# Side-chain changes in a minibinder for a sigma-70 region 4 protein

The target is an RNA polymerase sigma-70 region 4 domain-containing protein from Ligilactobacillus agilis.

Target sequence: MSKFEENKRFLLGYRKIMDKIERLEEKLKVLTDRYELKAQAYSDEPKGGRPATLEDMVIQKEKLESRIAAYYSKSRAIRDKFEKAAEKMDNQTEARILDYYFFEGMTLEQIADELGYTVRHVSRLYHHGLSVIDL

Starting binder: MDFTGMSLDELDEVQDSLASAISALSDRLRSGTLGAEERAAVIAASTTLIAWYFSADPEFEEAEAASGGEFHSRRFQRRQRRRRRRRRRRRR

All structures and binding outcomes here are computed, not measured.

## I50F, D57K, R87Q

Binder I50 packs against target V30 and R34, D57 grazes target K27, and R87 pairs with target E104. What follows from enlarging the first and altering the two charges?

Result: The variant is predicted to bind far worse than its parent, the best design so far, and has no reliable pose. Crowding, repulsion from K27 or the missing salt bridge could each contribute.

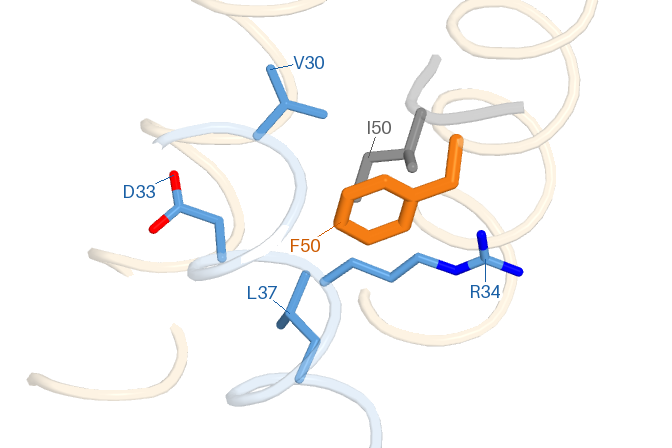
I50F near target V30, D33, R34 and L37, with the old side chain gray, the new one orange and target residues blue. Each close-up shows one of several predicted models, with close polar atoms joined by dashes; the discussion ignores those that don't recur across predictions.

## I22A, Y53Q, F60D

Binder I22 rests on target V30 and D33, and F60 on target R23. Binder Y53 lies across target E26, K27 and V30, hydrogen-bonding to E26 and the K27 backbone. Can smaller residues serve?

Result: The predicted effect is strongly negative, with no dependable pose. Together the changes probably remove too much nonpolar surface.

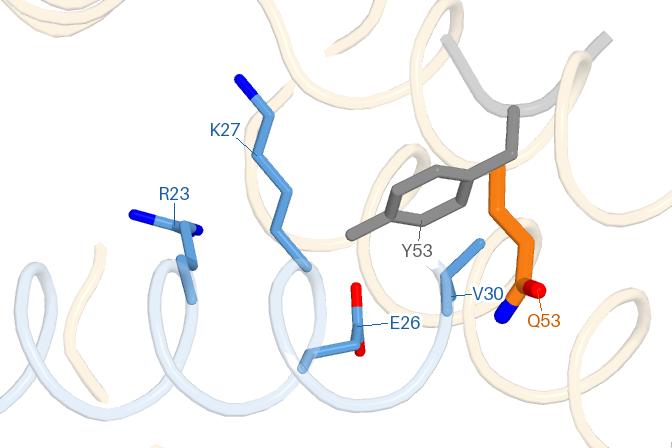
Y53Q beside target R23, E26, K27 and V30.

## R39K, F76R, Q80R

Binder R39 brushes target Q40. In the binder's third helix, F76 packs on target Y14, R15, M18 and G105, while Q80 hydrogen-bonds to the target's F103 backbone. How does extra positive charge fare?

Result: Predicted binding is about the same, and the parent stays. The pose shifts: R76 has no steady contact, K39 packs on Q40, and R80 meets target R23. New contacts, including binder E59 with target K20, may offset the losses.

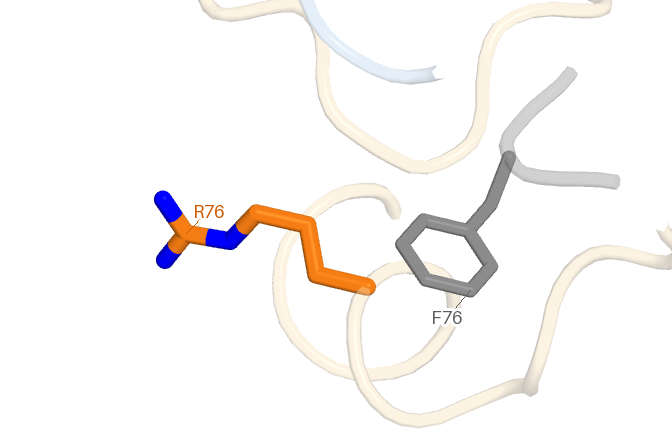
The binder's F76R site.

## A19L, I43L, F60R

Binder A19 touches target E26, I43 grazes target L37, and F60 covers target R23. What do two leucines and an arginine do here?

Result: This variant is predicted to bind much worse. The leucines keep similar contacts, but R60 puts like charge beside R23, and binder I22 and Y53 lose some packing. Repulsion is one possible cause.

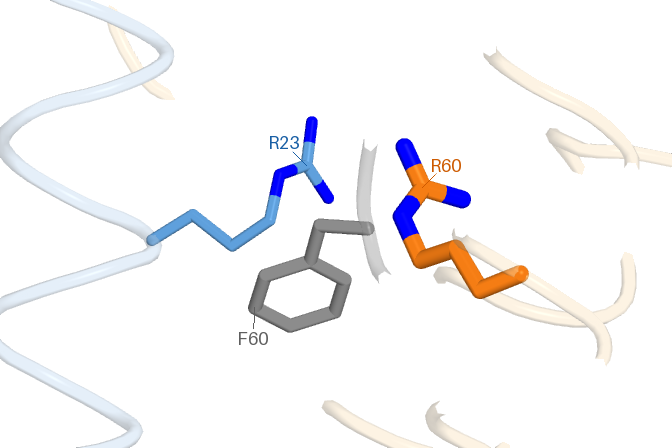
F60R beside target R23.

## S23R, F71H, F76Y

Binder S23 hydrogen-bonds to target K29, loop residue F71 leans on target K16, and F76 occupies the patch around target M18. Does greater polarity suit them?

Result: The predicted effect is negative. In a shifted pose, the new arginine faces positive K29, H71 has no steady partner, and Y76 packs only on target R15 and D19. Any of these might be responsible.

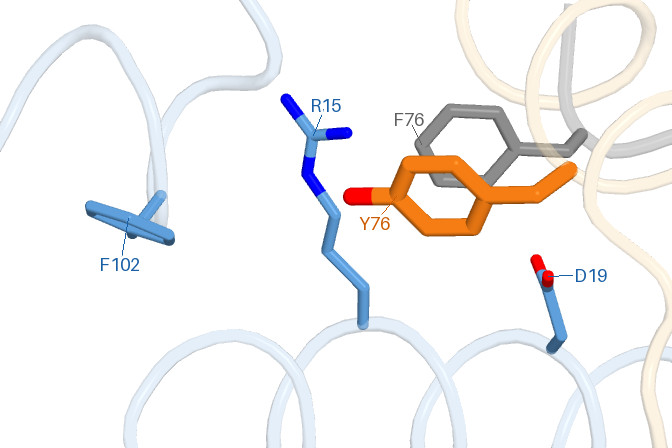
F76Y with target R15, D19 and F102.

## R81Q

Binder R81, in the third helix, has no steady target contact. Does its charge matter?

Result: Predicted binding is essentially unchanged, so the change is not kept. Q81 also lacks a partner, which plausibly explains the indifference.

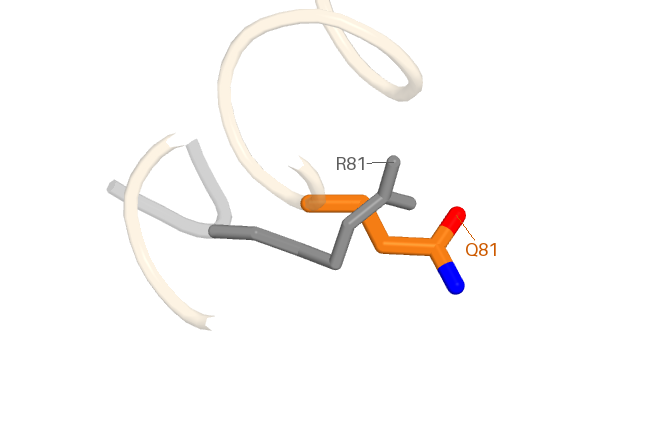
The binder's R81Q site.

## Y53A, F60Y, R75Q

Binder Y53 spans target E26, K27 and V30. Binder F60 and R75 both touch target R23, and R75 pairs with E26. What happens when all three change?

Result: The design is predicted to bind far worse and finds no convincing pose. Removing the side chains that bond to E26 may matter more than the hydroxyl added at 60.

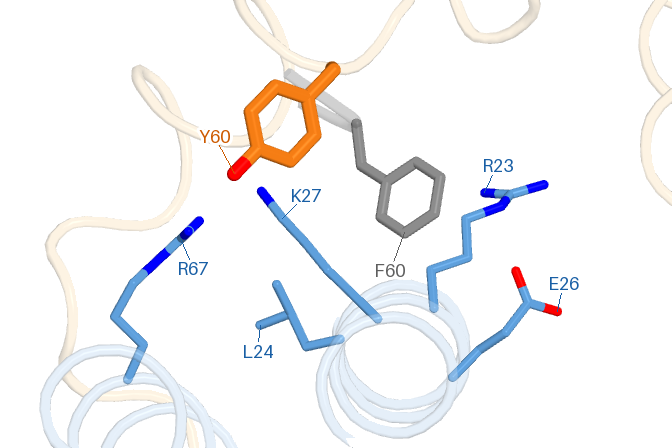
F60Y among target R23, L24, E26, K27 and R67.

## R30K, Y53Q, F60W

Binder R30 forms salt bridges with target D33 and E36, while Y53 and F60 cover the stretch from target R23 to V30. Can lysine, glutamine and tryptophan stand in?

Result: A large negative effect is predicted, with no trustworthy pose. Y53 is again replaced, making it a suspect, though never changed alone.

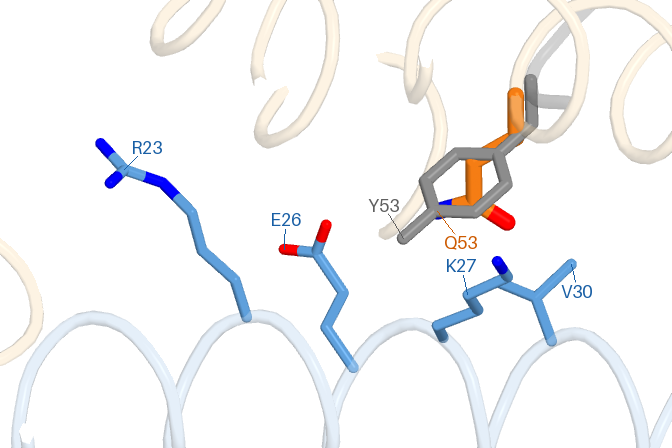
Y53Q near target R23, E26, K27 and V30.

## E61F, R75Y, R84S

Binder E61 contacts target K20 and Y71, R75 pairs with target E26, and R84 hydrogen-bonds to the target's E104 backbone. Are these charges replaceable?

Result: The variant is predicted to bind much worse, and its placement is uncertain. Losing several polar links at once is a likely reason.

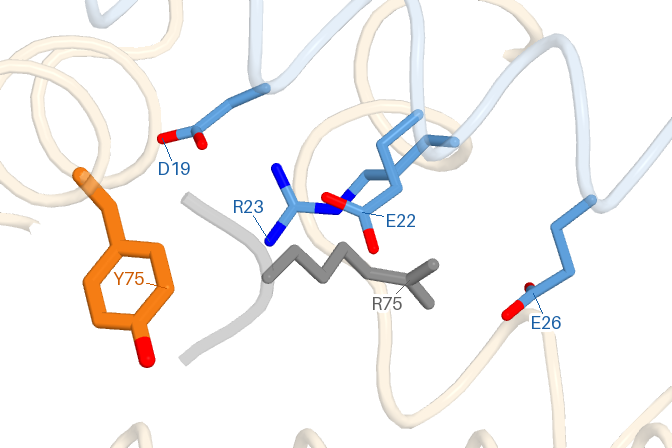
R75Y near target D19, E22, R23 and E26.

## H72R

Binder H72 sits in a loop without a steady partner. Does arginine find one?

Result: The predicted effect is neutral, and the parent stays. R72 also makes no lasting contact, suggesting a tolerant position.

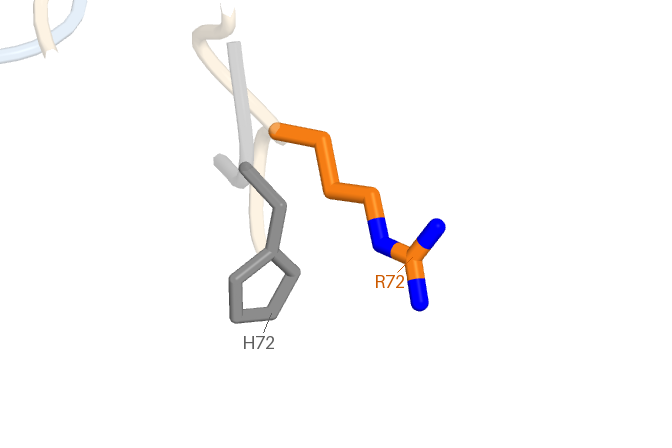
The binder's H72R site.

## E59D

Binder E59, in the second helix, has no steady target contact. What does shortening it do?

Result: The variant is predicted to bind better and becomes the parent. D59 has no partner either, but binder E64 gains a salt bridge with target K20 while binder E70 loses one with target K8. The benefit may be indirect; the contacts do not settle it.

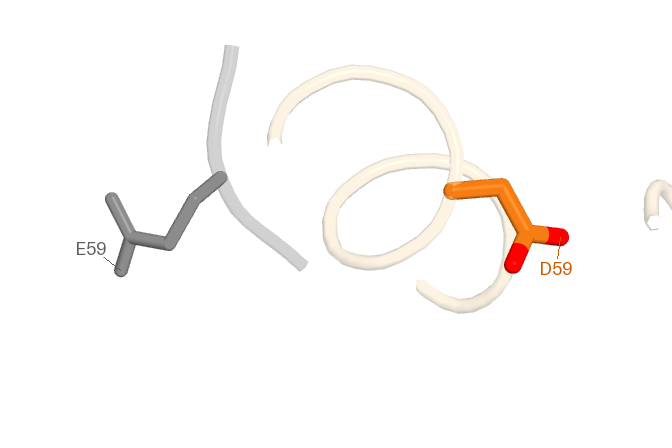
The binder's E59D site.

## F76L

Binder F76 packs on target Y14, R15, M18 and G105. Is leucine enough?

Result: The predicted effect is negative. The pose shifts, L76 has no steady contact, and binder R79 and R84 lose bonds to target E22 and E104. The ring probably helps seat this helix, although the neutral F76R variant suggests other changes can compensate.

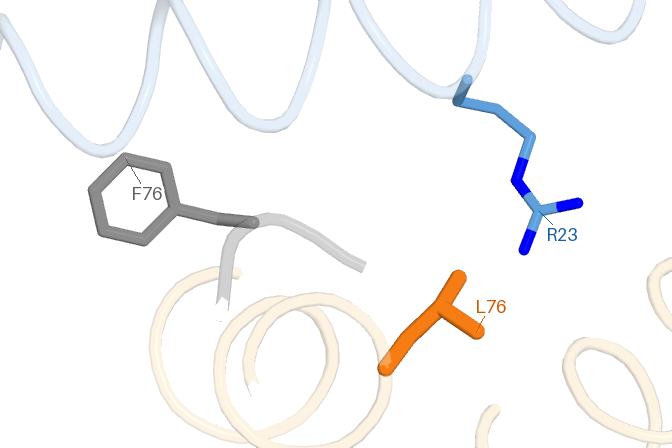
F76L with target R23.

## D16E, R74G, R81Q

Binder D16 lies near the like-charged target E26, R74 skims target D19, and R81 has no partner. How does this combination fare?

Result: Predicted binding holds about level, and none of the changes is kept. Q81 now hydrogen-bonds to target Q110 and the G105 backbone, while E16 and G74 make only glancing contact. Bonds lost by binder Q15 and R84 may cancel the gains.

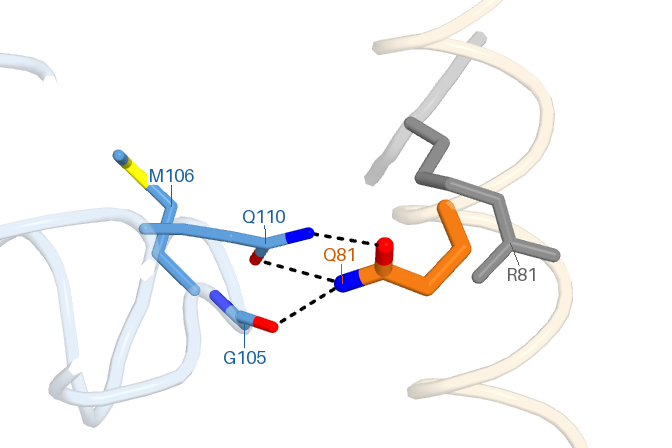
R81Q beside target G105, M106 and Q110.

## Y53R, Q80K, R84W

Binder Y53 covers target E26, K27 and V30, while Q80 and R84 bond to the backbone of target F103 and E104. Can other long side chains substitute?

Result: The design is predicted to bind far worse, with no reliable pose. Disturbing two separate patches together probably costs too much.

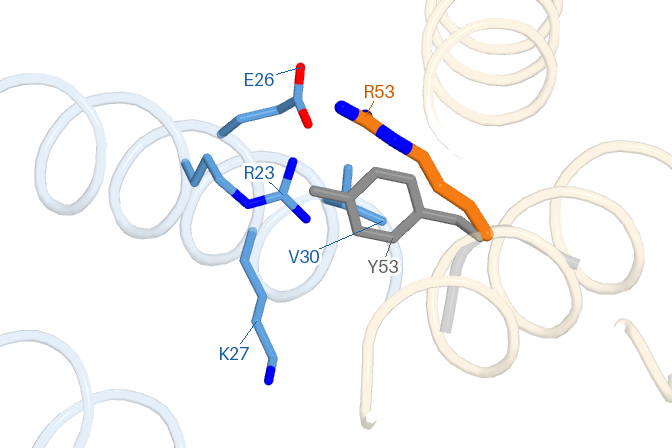
Y53R near target R23, E26, K27 and V30.

## L49F

Binder L49, in the second helix, makes no steady target contact. Is there room for a ring?

Result: The predicted effect is strongly negative. F49 gains no partner, the pose shifts, and binder A19, I22 and S26 lose contacts with target E26 and D33. The extra bulk may disturb how the binder's own helices pack.

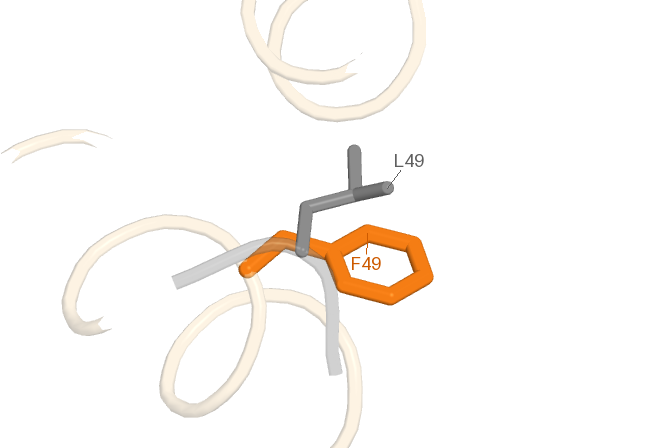
The binder's L49F site.

## D12N

Binder D12, in the first helix, forms a salt bridge with target R23. Does a neutral amide do as well?

Result: This variant is predicted to bind worse. N12 still touches and hydrogen-bonds to R23, so the missing charge attraction is the likely cost.

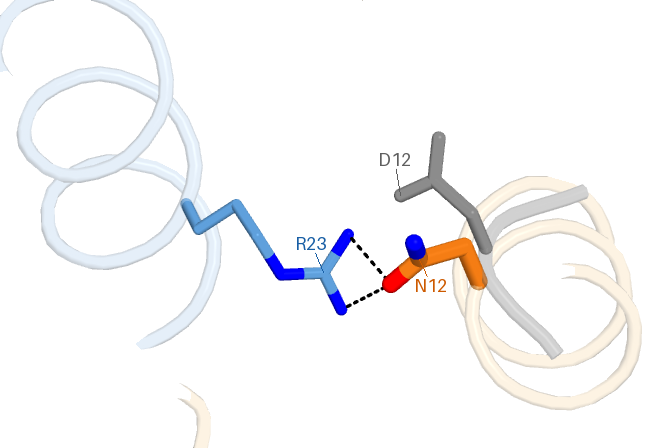
D12N beside target R23.

## F60Q

Binder F60 packs against target R23. What does glutamine offer instead?

Result: The predicted effect is negative. Q60 still packs there, but binder Q15 loses its hydrogen bond to R23. Phenylalanine's flat, nonpolar ring may suit arginine particularly well, though variants with other rings here also lose ground amid additional changes.

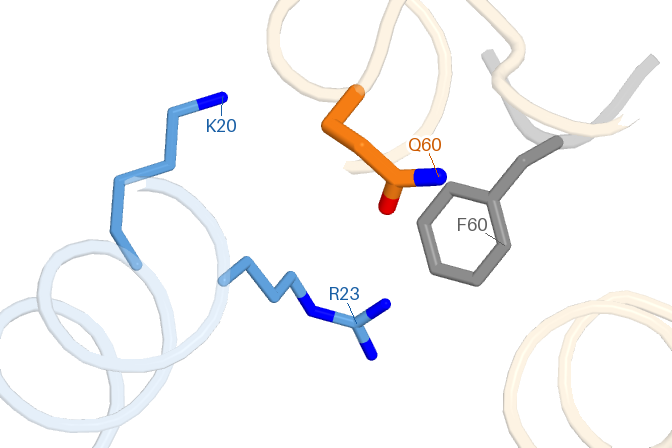
F60Q near target K20 and R23.

## Q15M, D16M, I43T

Binder Q15 hydrogen-bonds to target R23, D16 sits near target E26, and I43 packs on target L37. What comes of two methionines and a threonine?

Result: The variant is predicted to bind better and becomes the parent. Both methionines graze E26, and T43 still packs on L37. Binder E64 now pairs with R23 as D12 lets go. Relieving repulsion at 16 may help, since the variant with acidic E16 brings no gain, but no change is isolated.

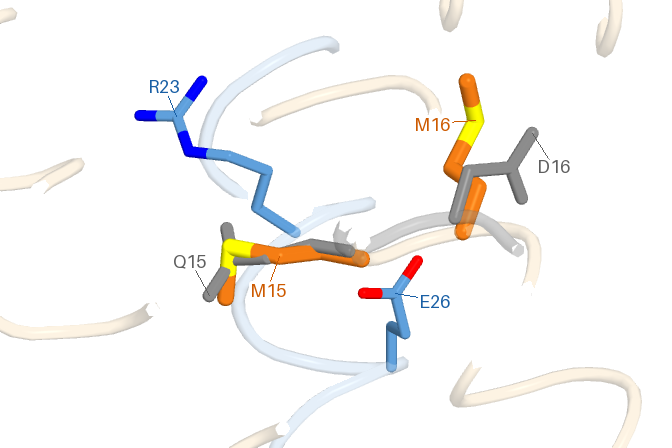
Q15M and D16M near target R23 and E26.

## What this target wants from a binder

The best design carries E59D, Q15M, D16M and I43T. It is predicted to bind far better than the start, with a confidently modelled interface.

Final binder: MDFTGMSLDELDEVMMSLASAISALSDRLRSGTLGAEERAAVTAASTTLIAWYFSADPDFEEAEAASGGEFHSRRFQRRQRRRRRRRRRRRR

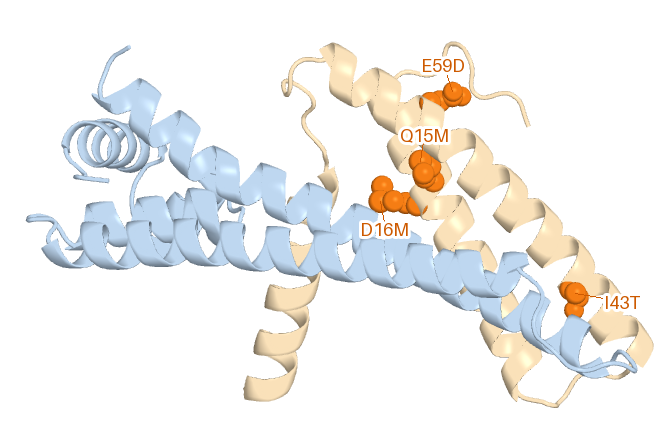
The whole final complex, with the target pale blue, the binder pale orange and side chains that differ from the start as orange spheres.

The predictions favor nonpolar packing by binder I22, I50, Y53 and F54 around target V30, with Y53 also bonding to E26. They favor phenylalanine at binder 60, against target R23, and at 76, near target M18. Of these positions, only 60 and 76 are tested by single changes.

Around that packing, the favored design matches charges: binder R30 with target D33 and E36, R75 with E26, R87 with E104, D57 with K27, and an acid with R23. Binder Q80 and R84 hydrogen-bond to the target's backbone.

The predictions argue against added bulk at binder 49 and neutralizing D12 on its own. More tentatively, they disfavor replacing Y53, an acid at binder 16, and a positive charge at binder 23 or 60.